# Mutating an antibody Fv against a phosphopantetheine-binding protein

The target was a phosphopantetheine-binding protein from Pseudomonadota: MSYDRPALSRIVLDILCSIAPEVVPATIEPDRPLRHQVDLDSMDWLNFLVALHERFGVTIAEADYAQLVTLGNVLDYLLARLGREGA

The starting antibody Fv, numbered sequentially along each chain, was: VH: QVQLQQSGPRLVRPSQTLSLTCAISGDSSSTRPYSLSWIRQSPSRGLEWLGRTSNSPDSRNYYAVSVKSRITVNPDTSRNQFTLQLNSVTPEDTALYYCARRDVGIGLGKAFQYWGQGTLVTVSS VL: QSALTQPASVSGSPGQSITISCTGTSSDIGGFNWVSWYQQHPDKAPKVLLYDVSKRASGVSSRFSGSKSGNTASLTISGLQAEDQADYHCSSGAGRGRYVFGGGTKLTVL

Backbone model:
Amino acid sequence: MSYDRPALSRIVLDILCSIAPEVVPATIEPDRPLRHQVDLDSMDWLNFLVALHERFGVTIAEADYAQLVTLGNVLDYLLARLGREGA
Amino acid sequence: QVQLQQSGPRLVRPSQTLSLTCAISGDSSSTRPYSLSWIRQSPSRGLEWLGRTSNSPDSRNYYAVSVKSRITVNPDTSRNQFTLQLNSVTPEDTALYYCARRDVGIGLGKAFQYWGQGTLVTVSS
Amino acid sequence: QSALTQPASVSGSPGQSITISCTGTSSDIGGFNWVSWYQQHPDKAPKVLLYDVSKRASGVSSRFSGSKSGNTASLTISGLQAEDQADYHCSSGAGRGRYVFGGGTKLTVL
């Protein structure tokens, strides 16, 4: 599987839109907290993490939830587990 | 093992408030996130999702547009019970009311895995 | 309103295959892979058969299968048996923890 960061970002943002249909992907800033840009409660956020696991086969350990704050953080986390070293 | 037990009146007069309770048992050790929805069924409308709450402290409630002006779904004093309040009922609110639970987690899906026994509520004078 | 459209009734003979359709919009079935199917026998609560379009709930026979194309989901029951006679309901997530249901389909096994 090719791990192109722009392509991965599009897939992740599509998943975010499936949870929160009002999101406009182009408005999401990768270095700001996602939950400050999109009005997600804890259940919405958990549904997002579950959807990432289902799409990519990457297990997201509960201990790692605190580091998944920005789109950039999510992409780094996924890339590291999809076969690239370094976050 | 998770069981949903419903309670509440079966006859409500028009313009009054319908109140139902859903008590959850068999979940003694779980902190698993879940949502609790109220769903009603009538011959003319089939199944109709009314609204949901969850066991999360920051939970937002979501309601169907058709009832959003009249409905409240909330935890009742603890995470073990949930209530439905539907204000200003009319005979069109006569239905079989269910509570239904969806657990959130990997491999659990997005379906309602647990259903209450149903409560037939008649709205009539 | 945003109710999903199902045929009111379908029928089949024992051993045949039948398909029940469930049509929505891009705001529900078309936008999400969160289609579920429920079987309901008389005087019983609905019981989940399929979730996430095609995944079978625990204990559900492989005779039940599901698919989705565009805004339409399908439940297929192969090798029809008498106990399959029931009402069948589809549902879809509609974002934000919201759901929509179909009107239900009565399956008669003749």

Every structure and outcome here came from computation, and none was measured.

## Step 1: heavy R52K + R60F

Heavy R52 formed a salt bridge with target D41, and heavy R60 bridged target D39 and D41. Carrying both mutations, the binder was predicted to bind far worse than the starting design, which remained the incumbent. No reliable pose emerged, but I suspect those aspartates missed the positive charge that phenylalanine removed.

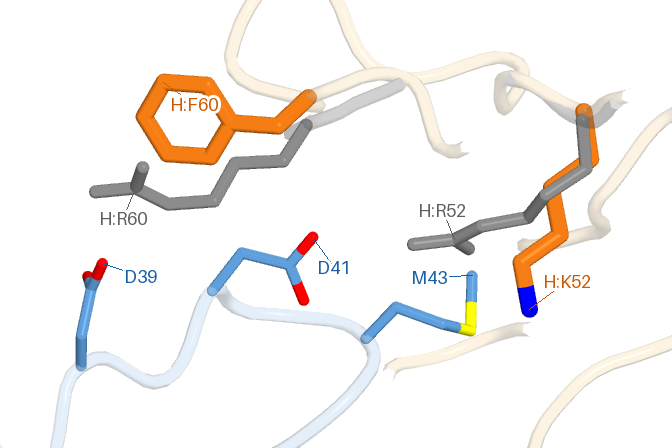
Heavy R52K + R60F overlaid on the earlier pose, with old side chains gray, new ones orange, and target D39, D41 and M43 blue. Dashes in these pictures mark polar contacts in a single prediction; the text follows the consensus of the predictions, so the two can differ.

## Step 2: heavy G105W + light F32Y + G95L

Heavy G105 grazed target V50, light F32 rested on target S18, and light G95 brushed target S18 and I19. The change seemed to hurt predicted binding badly. The pose was uncertain, though large side chains replacing two glycines may have crowded the loops.

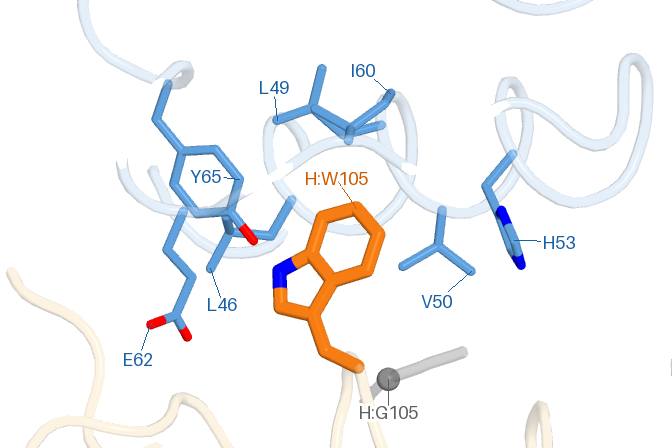
Heavy G105W with target L46, V50, H53 and their neighbors.

## Step 3: heavy R52K + G105P + light F32V

Heavy R52 paired with target D41, heavy G105 skimmed target V50, and light F32 lay against target S18. The computed outcome for engagement was a loss. Proline might have constrained the loop, but there was no dependable structure to check.

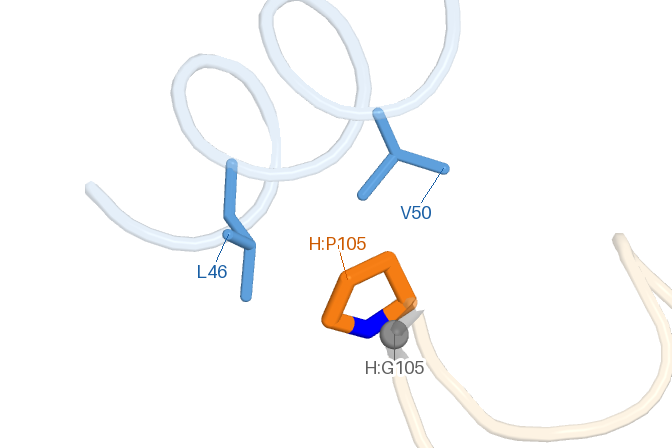
Heavy G105P overlaid on the earlier pose, with target L46 and V50.

## Step 4: heavy S35G + D58L + light F32Y

Heavy D58 made a salt bridge to target R35 and hydrogen bonds to target S42. Heavy S35 just reached target M43, and light F32 met target S18. The prediction was a loss of affinity, with no settled pose. Leucine's inability to make those polar side-chain contacts was one possible cause.

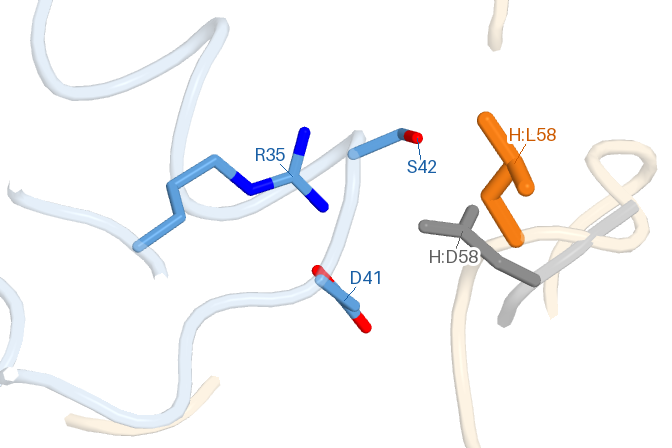
Heavy D58L overlaid on the earlier pose, with target R35, D41 and S42.

## Step 5: heavy D58T + G105V + light R96H

Light R96 bridged target E22 and D44 and bonded to the backbone of target I19 and D39. Heavy D58 held target R35 and S42, while heavy G105 grazed target V50. Checked in silico, this looked like a severe downgrade. The binder could not be placed reliably, perhaps because it had surrendered charge pairs on both chains.

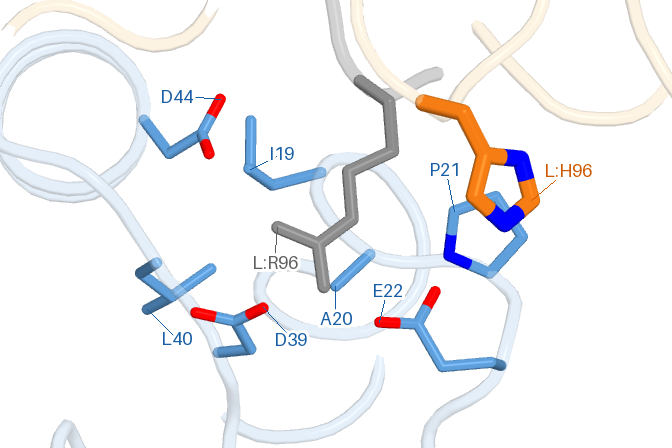
Light R96H overlaid on the earlier pose, with target I19, E22, D39 and D44.

## Step 6: heavy R52H + I106Y + K110R

Heavy R52 still paired with target D41, heavy I106 leaned on target V50 and H53, and heavy K110 hardly reached target N47, V50 and E54. As I read the prediction, this was a gain for binding, and it became the incumbent.

Heavy Y106 kept the old packing, extended to target T59 and hydrogen-bonded to the backbone of target I60. Heavy R110 bonded to the backbone of target N47. These additions plausibly outweighed the losses: heavy H52 had no steady partner, heavy D58 released target R35 and the S42 backbone, and heavy Y62 lost its bond to target D44.

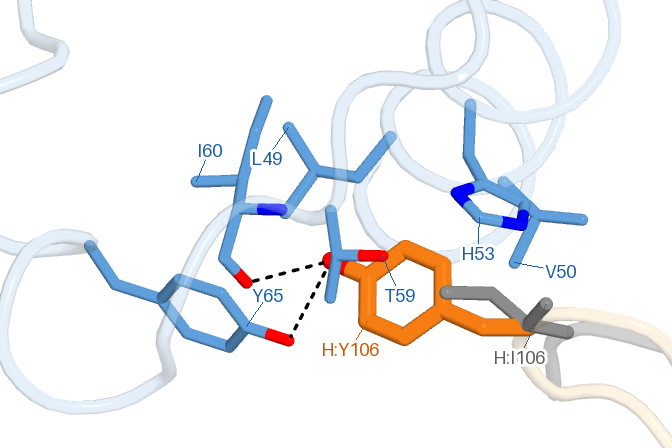
Heavy I106Y with target V50, H53, T59 and I60.

## Step 7: heavy R60K + G105W + Y106V

Heavy R60 now bridged target D39, D41 and D44. Heavy G105 brushed target V50, and heavy Y106 spanned target V50 to I60. With these mutations, the binder was expected to bind far worse than the incumbent. No trustworthy pose resulted, but valine lacked tyrosine's reach, and lysine probably could not serve the aspartates as broadly as arginine had.

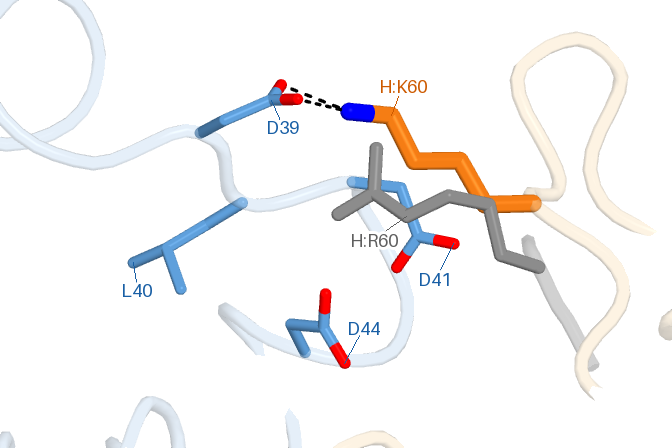
Heavy R60K with target D39, L40, D41 and D44.

## Step 8: heavy S59F + G109R

Heavy S59 made glancing contact with target D41 and M43, as heavy G109 did with target E54. This pair appeared to do great harm to modelled binding and left the pose unresolved. Such faint original contacts did not explain the loss.

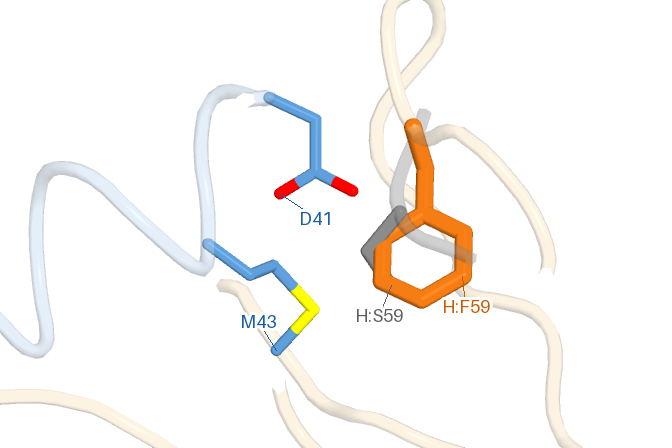
Heavy S59F with target D41 and M43.

## Step 9: heavy Y106I + G107T + light R96M

Heavy Y106 covered target V50, H53 and T59, heavy G107 skimmed target H53, and light R96 bridged target E22 and D44. For target engagement, the predicted result was a large loss. Without a credible pose, I could only infer that removing both the ring and the charge was costly.

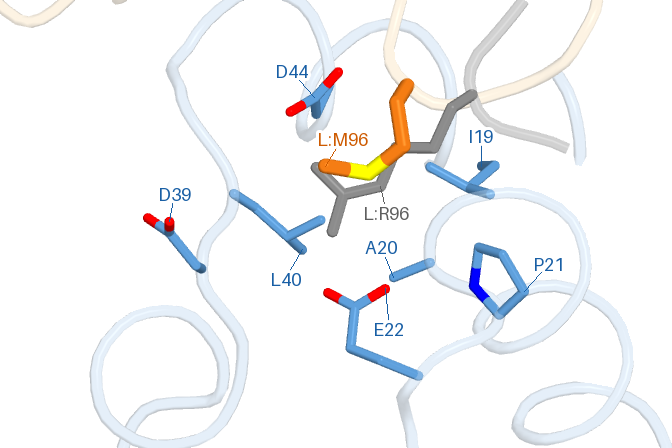
Light R96M with target I19, E22, D39 and D44.

## Step 10: heavy N55Y + light F32D

Heavy N55 grazed target M43, while light F32 now lay across target D14, I15 and S18. Predicted affinity fell sharply, and the binder's placement was unclear. An aspartate near target D14 may have been repelled, though the added tyrosine could also have mattered.

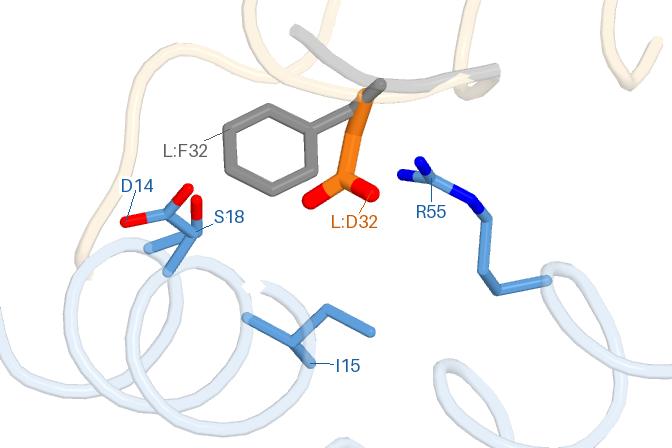
Light F32D overlaid on the earlier pose, with target D14, I15, S18 and R55.

## Step 11: heavy N55V + G107Q

Heavy N55 and G107 only just reached target M43 and H53, respectively. On the computer, this looked like a major downgrade, with no convincing pose. The contacts offered no explanation, although asparagine and glycine can support turns that other residues strain.

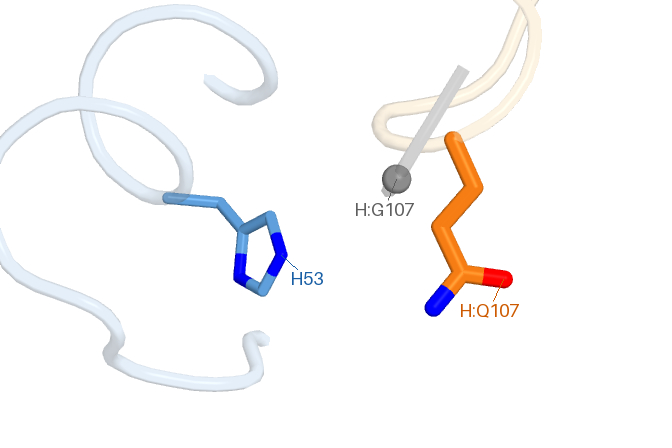
Heavy G107Q with target H53.

## Step 12: light F32Y + G95L + R96K

Light F32 rested on target D14, I15 and S18, light G95 shared a backbone hydrogen bond with target S18, and light R96 bridged target E22 and D44. To my eye, the prediction was roughly a non-event for binding, and the incumbent stayed.

Light K96 kept the bridge to target E22 but lost D44. Light Y32 packed only against target S18, and light L95 lost the backbone bond. Retaining the positive charge may have helped, as may new heavy-chain contacts with target D41, S42 and M43.

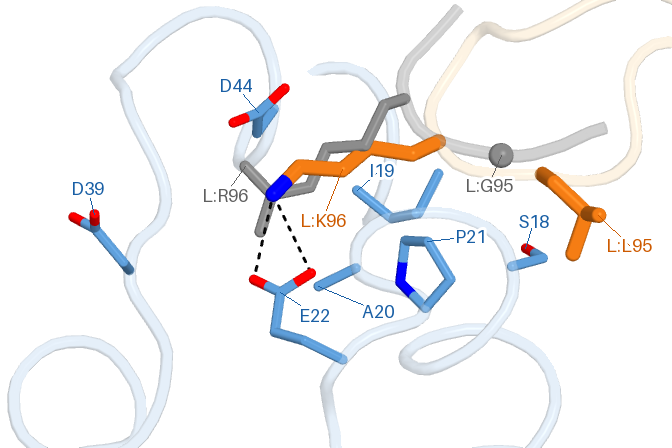
Light R96K + G95L with target S18, I19, E22 and D44.

## Step 13: heavy H52R + S56Y + light F32T

Heavy H52 had no steady partner, heavy S56 hydrogen-bonded to target S42, and light F32 covered target D14, I15 and S18. Carrying these mutations, the binder was predicted to bind better than the incumbent, and replaced it.

Heavy Y56 lay against target S42, M43 and L46, and heavy D58 gained a backbone bond to target S42. The restored heavy R52 merely brushed target D41 and M43, while light T32 made no lasting contact. An aromatic ring on that largely nonpolar patch seemed the likeliest benefit, but no variant isolated it.

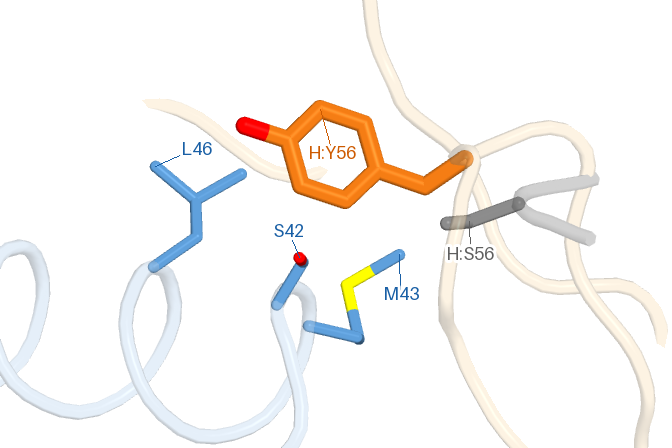
Heavy S56Y with target S42, M43 and L46.

## Step 14: heavy A111Q + light G93V

Neither heavy A111 nor light G93 touched the target consistently. The change seemed to help computed binding, and both mutations joined the incumbent.

The new residues made no steady contact either. However, heavy Y106 now packed against target I60, and heavy R110 bonded to both the backbone and side chain of target N47. I inferred an indirect effect on loop positioning.

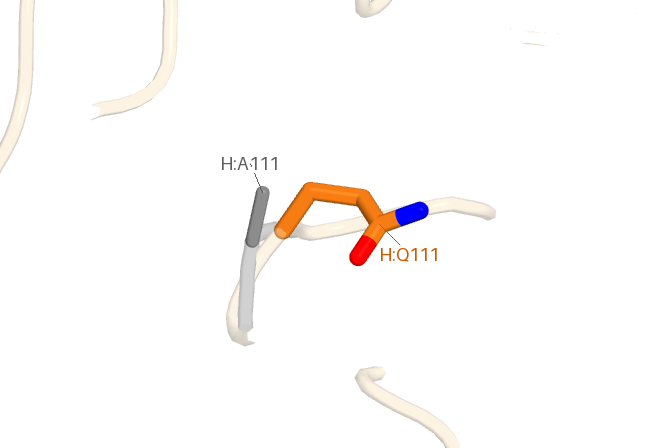
Heavy A111Q, with no target residue close enough to draw.

## Step 15: heavy S59R + R110K + light D52R

Heavy S59 skimmed target D41 and M43. Heavy R110 held target N47 and bridged target E54, whose negative charge sat near that of light D52. The modelled outcome for engagement was a steep loss, so the incumbent stood. No firm pose emerged. Lysine may have broken the arginine's hydrogen-bond network, or the new arginines may not have fitted.

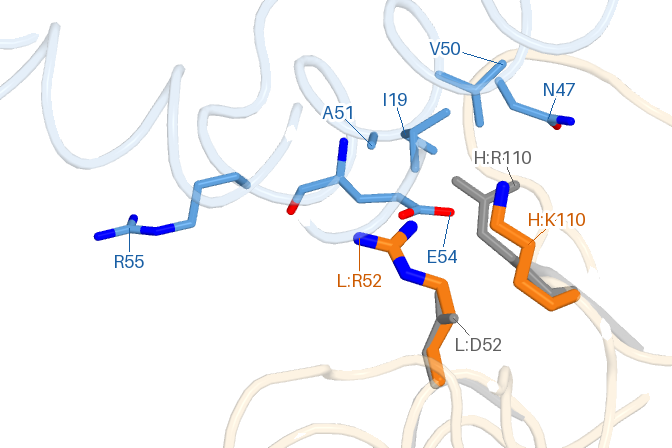
Heavy R110K + light D52R overlaid on the earlier pose, with target N47, V50, E54 and R55.

## What the predictions favored

The best design overall came from step 14: VH: QVQLQQSGPRLVRPSQTLSLTCAISGDSSSTRPYSLSWIRQSPSRGLEWLGRTSNYPDSRNYYAVSVKSRITVNPDTSRNQFTLQLNSVTPEDTALYYCARRDVGYGLGRQFQYWGQGTLVTVSS VL: QSALTQPASVSGSPGQSITISCTGTSSDIGGTNWVSWYQQHPDKAPKVLLYDVSKRASGVSSRFSGSKSGNTASLTISGLQAEDQADYHCSSVAGRGRYVFGGGTKLTVL

It carried heavy S56Y + I106Y + K110R + A111Q and light F32T + G93V. Its predicted binding was far better than the start's, with moderate confidence in the interface.

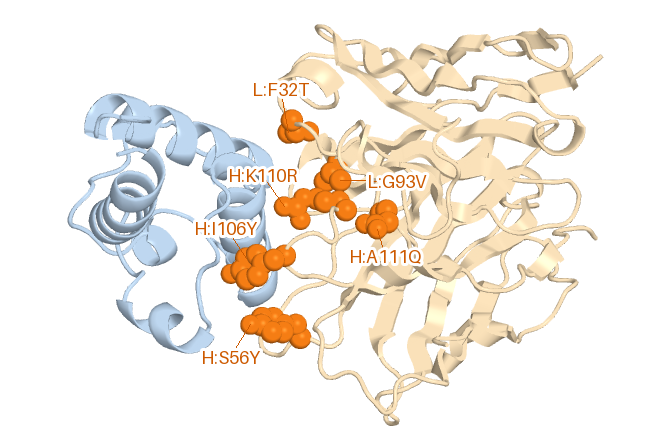
The whole final complex, with the target pale blue, the binder pale orange and side chains that differ from the start as orange spheres.

So what did this target want? The predictions favored positive side chains facing its acidic residues: heavy R60 at target D39 and D41, light R96 at target E22 and D44, and heavy R110 at target E54 and nearby N47. Lysine was tolerated at light 96 in one combination, but variants introducing it at heavy 60 or 110 fared poorly.

They also favored tyrosines at heavy 56, over target M43 and L46, and heavy 106, over target V50, H53, T59 and I60. Heavy P33, heavy V104 and light W34 supplied further packing, while heavy D58, Y62 and R102 hydrogen-bonded to target S42, D44 and N47, respectively.

The predictions disfavored combinations that removed the charge at heavy 60 or light 96, replaced heavy N55, D58 or S59, or put side chains on heavy G105, G107 or G109. Because every step combined mutations, each of these single-position lessons remained an inference.